# Mutations in a minibinder against a putative gamma-glutamylcyclotransferase

The target is a putative gamma-glutamylcyclotransferase from Maribellus.

Target sequence: MQQVFVYGSLLFSEVVYALTGTSFPTQEGILHNFRRFAVCGADYPAVFPRTGSKVKGKLLQNVDSRSLEILKFYEGDEYECISATIHVKNKRTEALVFVWKGDAKLLNGNWDEKQFRETSLETYIQKIVPETRLAFEAWQARAFNPR

Starting binder: MDRFLRRARRIFRRYRYIAFLIDAFARTGIERFRRAAFILVRRYFFRGRFRPRLSGEERRFVERFLRFLER

The predicted pose of the binder on its target:
Amino acid sequence: MQQVFVYGSLLFSEVVYALTGTSFPTQEGILHNFRRFAVCGADYPAVFPRTGSKVKGKLLQNVDSRSLEILKFYEGDEYECISATIHVKNKRTEALVFVWKGDAKLLNGNWDEKQFRETSLETYIQKIVPETRLAFEAWQARAFNPR
Amino acid sequence: MDRFLRRARRIFRRYRYIAFLIDAFARTGIERFRRAAFILVRRYFFRGRFRPRLSGEERRFVERFLRFLER
Repeated sequence: MQQVFVYGSLLFSEVVYALTGTSFPTQEGILHNFRRFAVCGADYPAVFPRTGSKVKGKLLQNVDSRSLEILKFYEGDEYECISATIHVKNKRTEALVFVWKGDAKLLNGNWDEKQFRETSLETYIQKIVPETRLAFEAWQARAFNPR
Repeated sequence: MDRFLRRARRIFRRYRYIAFLIDAFARTGIERFRRAAFILVRRYFFRGRFRPRLSGEERRFVERFLRFLER
């Protein structure tokens, strides 16, 4: 079981449930020395190291290995999954975080969570996430090619 | 067909999920690999503007490749 710190589309429980089939317990948390950026040309954000900055987000708790594999596939090759310290109230805990590893020049400005909820979330639930699940199942099958 | 797939693999070389699914489809002909590759290519190249940055010729190739995968 793992904890995963989320700060973008995965803040929305509808997205997490549509991806994983699971509702995880959550807590609010803070990731220090990172900043959340808008990604140029995208409706999703990314975090990248920035001394002195912080990112408010959620810890997904009790994330099983299959759900984590789905989340890694969903984030794809633009993000690296790393372990980082998350502050929860007055305690520290460790969690996995998806950190940007794409072209840093695409990171600019602030991501607008409210705008994402209003203009993008429905498309994620109805199309992007279901299509991602279909692709994930095919990805799993490539390792278990029967015959 | 080999030249078409070879160019696709060159363009997608840094996208391990896409590259594996294209290879799996090329080796097996299994439909679910084609469909999964279509989903990911569309996601990475047309949902997020200009990722990766492509020449005009490369972009036209990816558009042709998407139509090929869509079938």

All structures and binding changes described here are computed predictions, not experimental observations.

## Helix 3

Y44R is expected to leave the complex as stable as that of the starting binder, which remains the working design. Binder Y44 only grazes target G76 and D77, whereas arginine lies against target E78 and forms a salt bridge with it. The pairing brings no net benefit, perhaps because water competes for both charges.

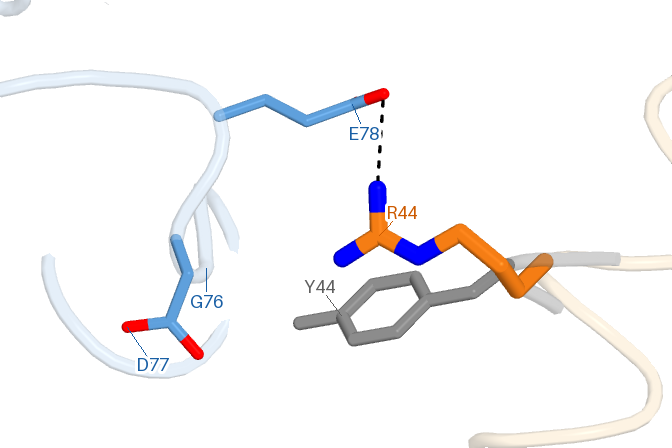
Y44R near target G76, D77 and E78, with the old side chain in gray, the new one in orange and target residues in blue. The close-ups each come from a single predicted structure, whose polar contacts are dashed; only those that persist from model to model count as bonds in the text.

With R43E, the binder is predicted to grip the target far less well. Binder R43 hydrogen-bonds to the backbone of target Y74, and the mutant has no reliable docked position. Glutamate cannot donate that bond and would probably bring negative charge near target E75 and E131.

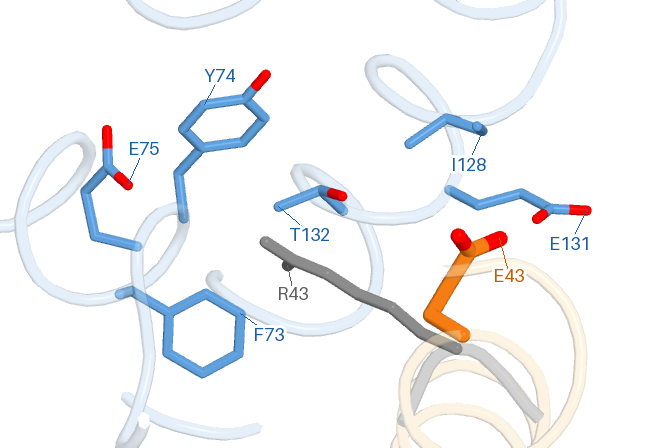
R43E overlaid on the earlier pose, with target F73, Y74, E75, I128, E131 and T132.

For Y44H, the prediction is no real difference in affinity. Histidine gives up the tyrosine's marginal contact with target G76 and D77, suggesting that this contact contributes little. The working design keeps Y44.

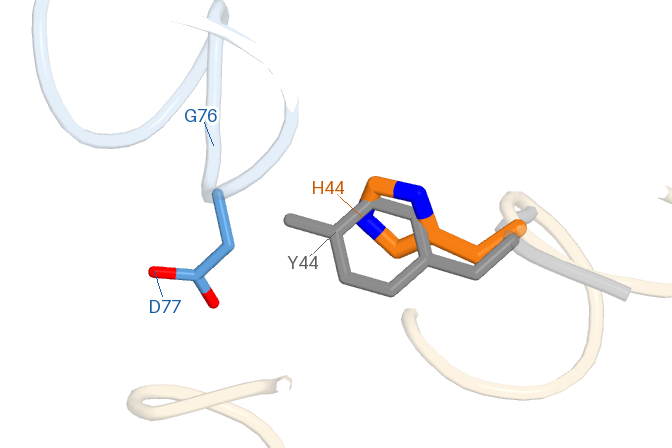
Y44H beside target G76 and D77.

R42I is expected to weaken the complex. Binder R42 forms a salt bridge with target E131, despite lying near the positive target K127. The mutant's placement is uncertain, but losing the bridge plausibly costs more than relieving the repulsion gains.

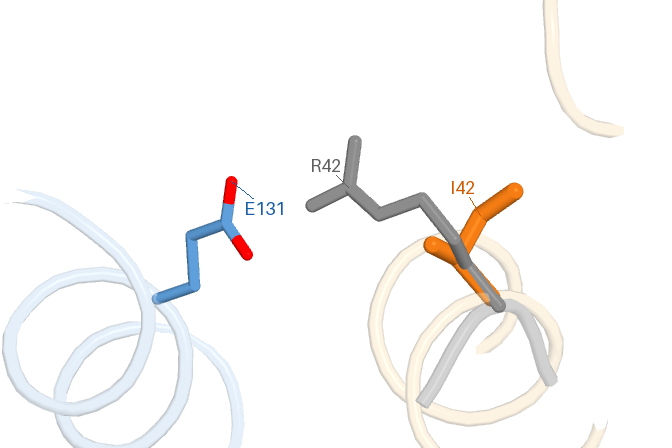
R42I beside target E131.

With E31R, the modelled grip is about the same, and the mutation is not kept. Neither side chain makes lasting contact with the target. Elsewhere, binder R27 meets target R147 and binder Y44 hydrogen-bonds to the backbone of target D77, without evident benefit.

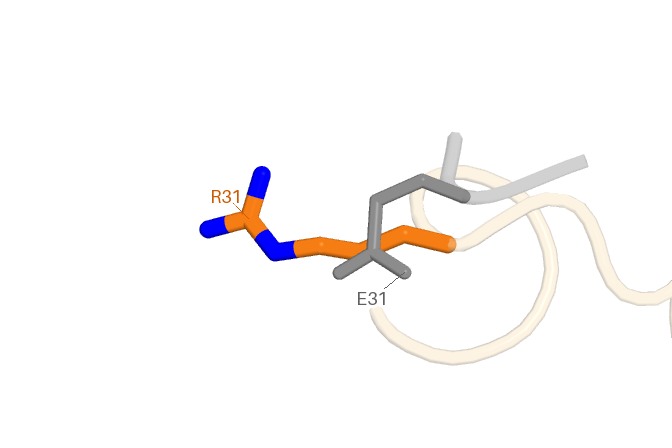
E31R, with no target residue close enough to be drawn.

For A36L, a large loss in affinity is predicted. Binder A36 rests against target A135, and the mutant finds no dependable binding mode. Facing alanines let helices approach closely, so leucine is probably too bulky.

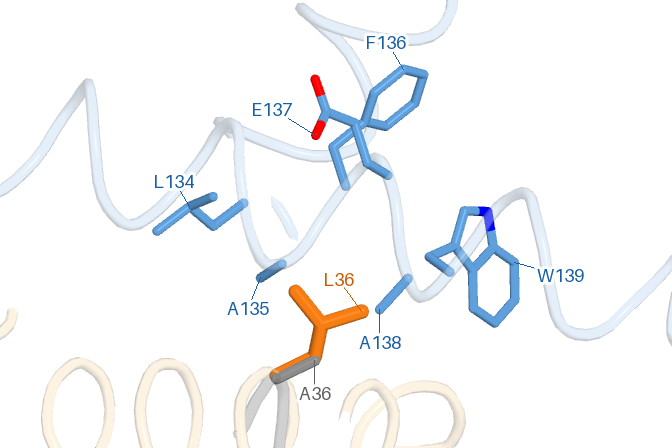
A36L overlaid on the earlier pose, with target L134 through W139.

## Helix 2

R16N is expected to weaken the complex, and the mutant cannot be placed with confidence. Binder R16 hydrogen-bonds to target D77 through its backbone, which asparagine could also do, so this contact does not explain the loss. Arginine's stronger helix preference or its attraction to the acidic target loop may matter.

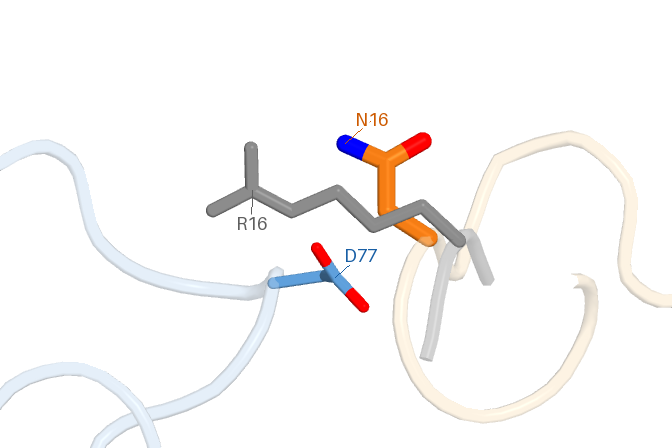
R16N beside target D77.

With F20E, the binder is predicted to grip the target far better. Binder F20 lies against target W139, whereas glutamate hydrogen-bonds to that tryptophan and forms a salt bridge with target R142. The site appears to suit a carboxylate, which can accept a bond from the indole while pairing with the arginine. This mutant becomes the working design.

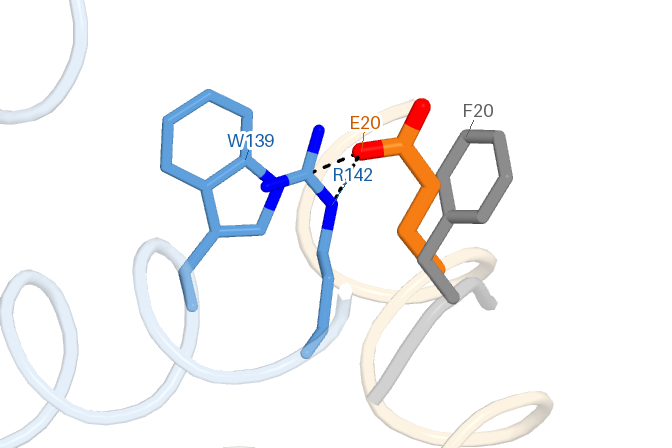
F20E with target W139 and R142.

## The loop and the helices before it

For R49S, the prediction is essentially unchanged affinity. Binder R49 has no consistent partner in the working design, while serine hydrogen-bonds to target E78 through both backbone and side chain. These bonds may merely replace bonds to water, and R49 is retained.

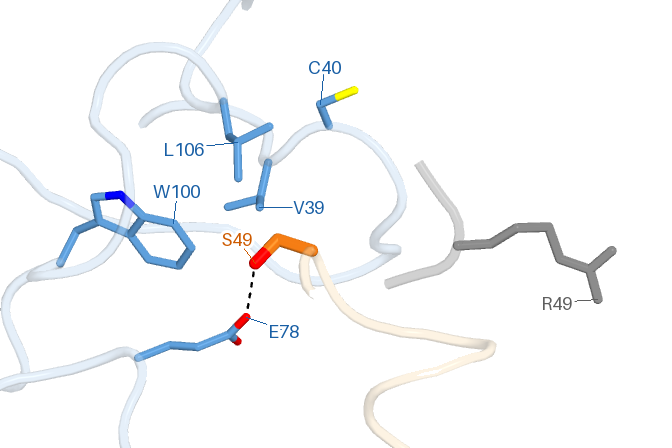
R49S, with the old binder overlaid on the new pose, near target V39, C40, E78, W100 and L106.

I39Y is expected to weaken the complex. Binder I39 sits against target E131 and A135, and tyrosine keeps only the E131 contact. Elsewhere, binder Y17 gains target K72 and binder F50 gains target E78 and W100, while binder R47 loses target Y44. The large ring may fit poorly between the helices and shift the binder.

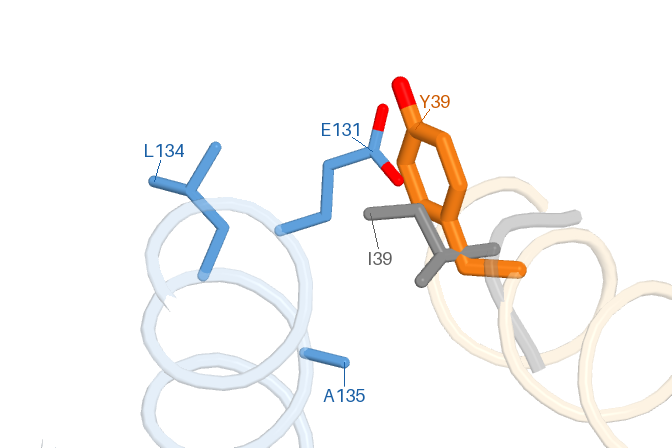
I39Y with target E131, L134 and A135.

With R51K, the computed grip is about the same, and R51 stays. Both residues are positive and neither engages the target consistently, so the interface has little to distinguish them by.

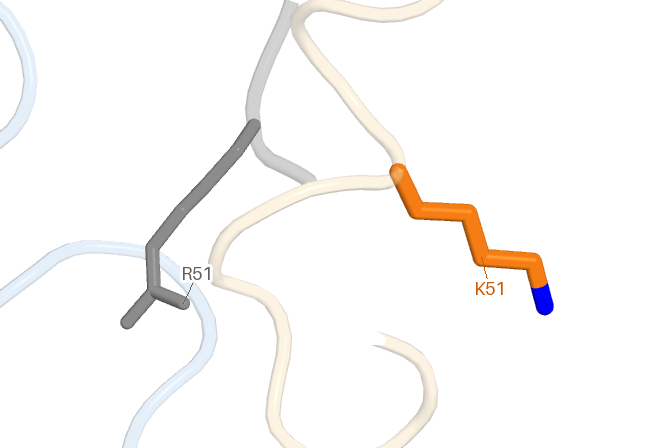
R51K, with the old binder overlaid on the new pose and no target residue close enough to be drawn.

For E20R, a large drop in affinity is predicted, with no reliable docked position. Arginine cannot reproduce the glutamate's hydrogen bond to target W139 or its salt bridge with target R142, and would probably repel the latter. Together with F20E, this points to a preference for negative charge here.

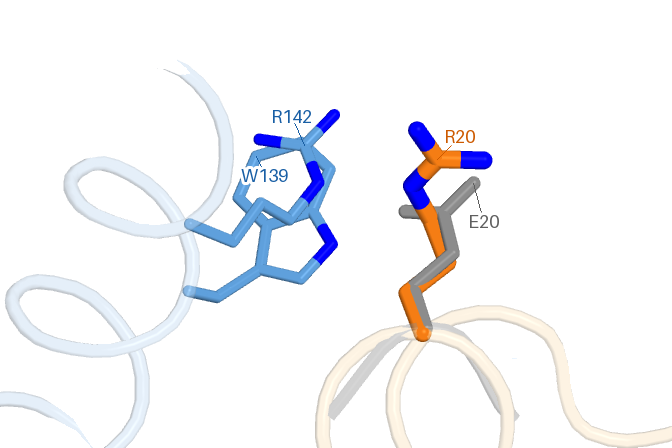
E20R overlaid on the earlier pose, with target W139 and R142.

F50L is expected to strengthen the complex. Binder F50 has no stable target contact and leucine only brushes target E78, so direct contact hardly explains the gain. Binder Y17 now meets target K72, binder R49 meets target V39, and binder R47 trades target Y44 for I128. The smaller side chain may let the loop settle more favorably. This mutant becomes the working design.

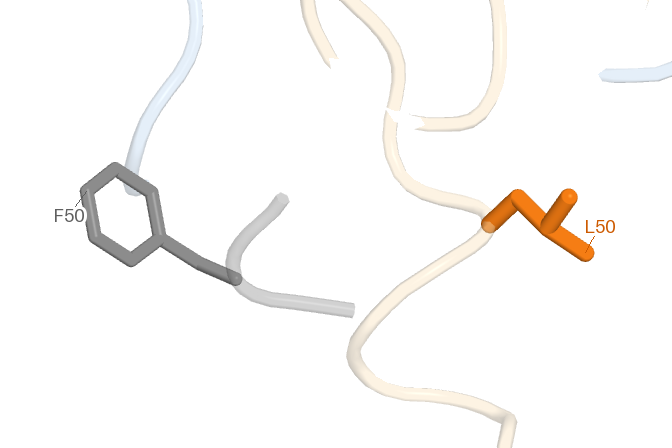
F50L, with the old binder overlaid on the new pose and no target residue close enough to be drawn.

With R53M, the binder is predicted to hold the target about as well. Binder R53 pairs with target D103 in the starting complex but has no persistent partner in the working design. Methionine rests on D103, while binder R27 loses target P146 and binder R49 loses target W100. These changes may offset each other, and R53 is kept.

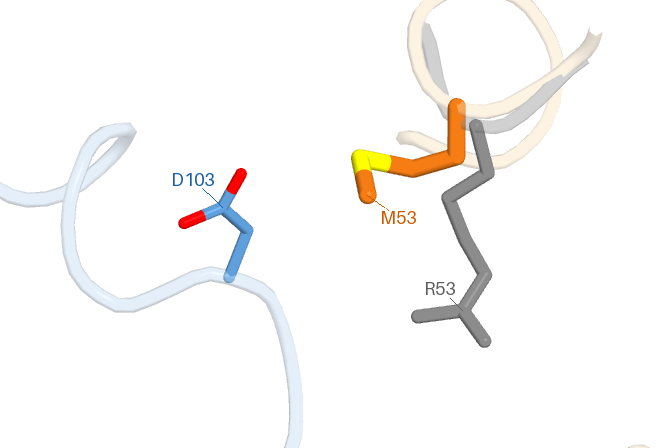
R53M beside target D103.

## Helix 3 opposite target E131

For R43Q, the prediction is a loss in affinity. In the working design, binder R43 hydrogen-bonds to target T132 and the backbone of target I128, and glutamine keeps only the latter bond. Binder Y15 and Y44 also lose target D77, and binder R49 trades its bond to target C40 for one to target Y44. A new bond from binder R47 to target Y124 does not appear to compensate. Since R43E also fares poorly, the site probably favors a long, positive hydrogen-bond donor.

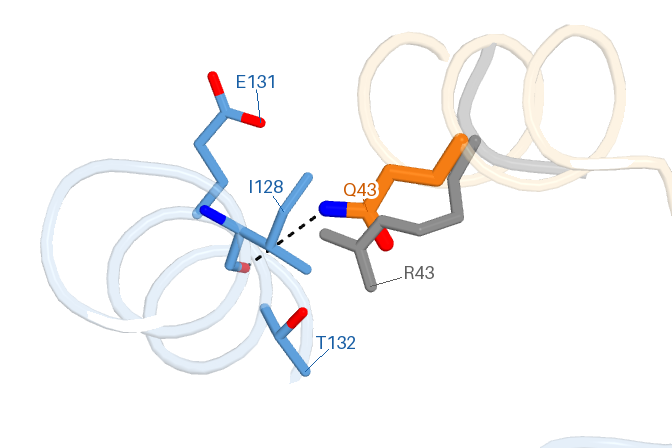
R43Q with target I128, E131 and T132.

I39L is expected to leave the complex about as stable, and I39 is retained. Leucine keeps the contact with target E131 but not A135. Binder R43 switches from the backbone of target I128 to that of Y74, and binder Y17 loses its backbone bond to target D77. Because leucine and tyrosine both lose A135, the tyrosine's penalty more likely reflects its size or shape.

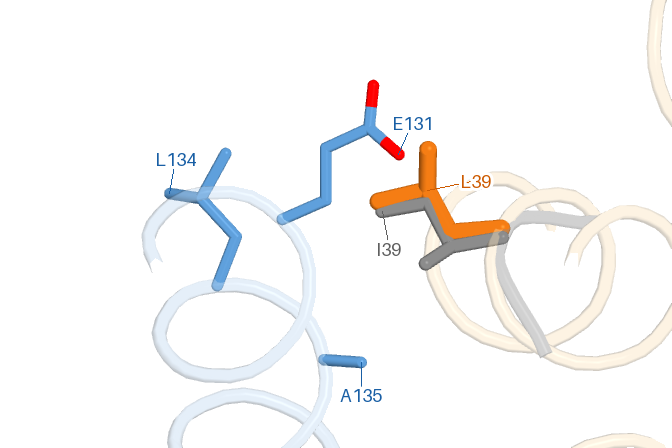
I39L with target E131, L134 and A135.

## The final complex

The best design overall is F20E/F50L. It is predicted to bind far better than the starting binder, and its interface is modelled with confidence.

Final binder: MDRFLRRARRIFRRYRYIAELIDAFARTGIERFRRAAFILVRRYFFRGRLRPRLSGEERRFVERFLRFLER

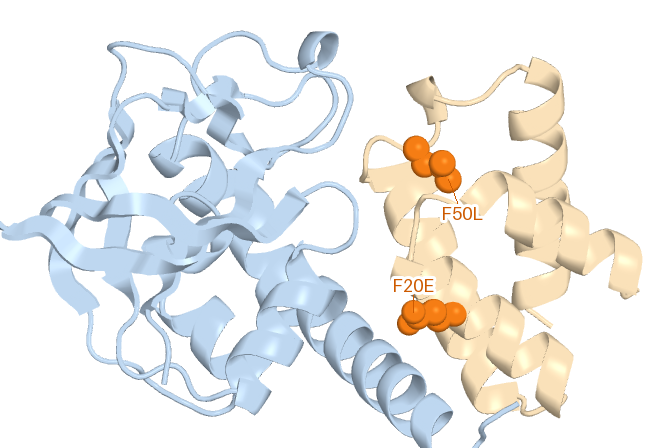
The whole final complex, with the target in pale blue, the binder in pale orange and the side chains that differ from the start as orange spheres.

## What the target wants from a binder

The predictions favor an acidic residue at binder position 20, facing target W139 and R142. Along helix 3, they favor a small residue at 36 against target A135, a medium aliphatic residue at 39, arginine at 42 for target E131, and arginine at 43 near target I128 and T132. They also prefer arginine to asparagine at 16 and leucine to phenylalanine at 50, for less certain reasons.

Binder Y17, L21, F33 and L40 provide nonpolar contact across target F73 and the A135 to R142 stretch, although none is tested by mutation. Binder positions 31, 44, 49, 51 and 53 tolerate the substitutions tried, and new contacts there bring no predicted gain. The modelled results argue against positive charge at 20, bulk at 36, a large ring at 39, and removing the positive charge at 42 or 43.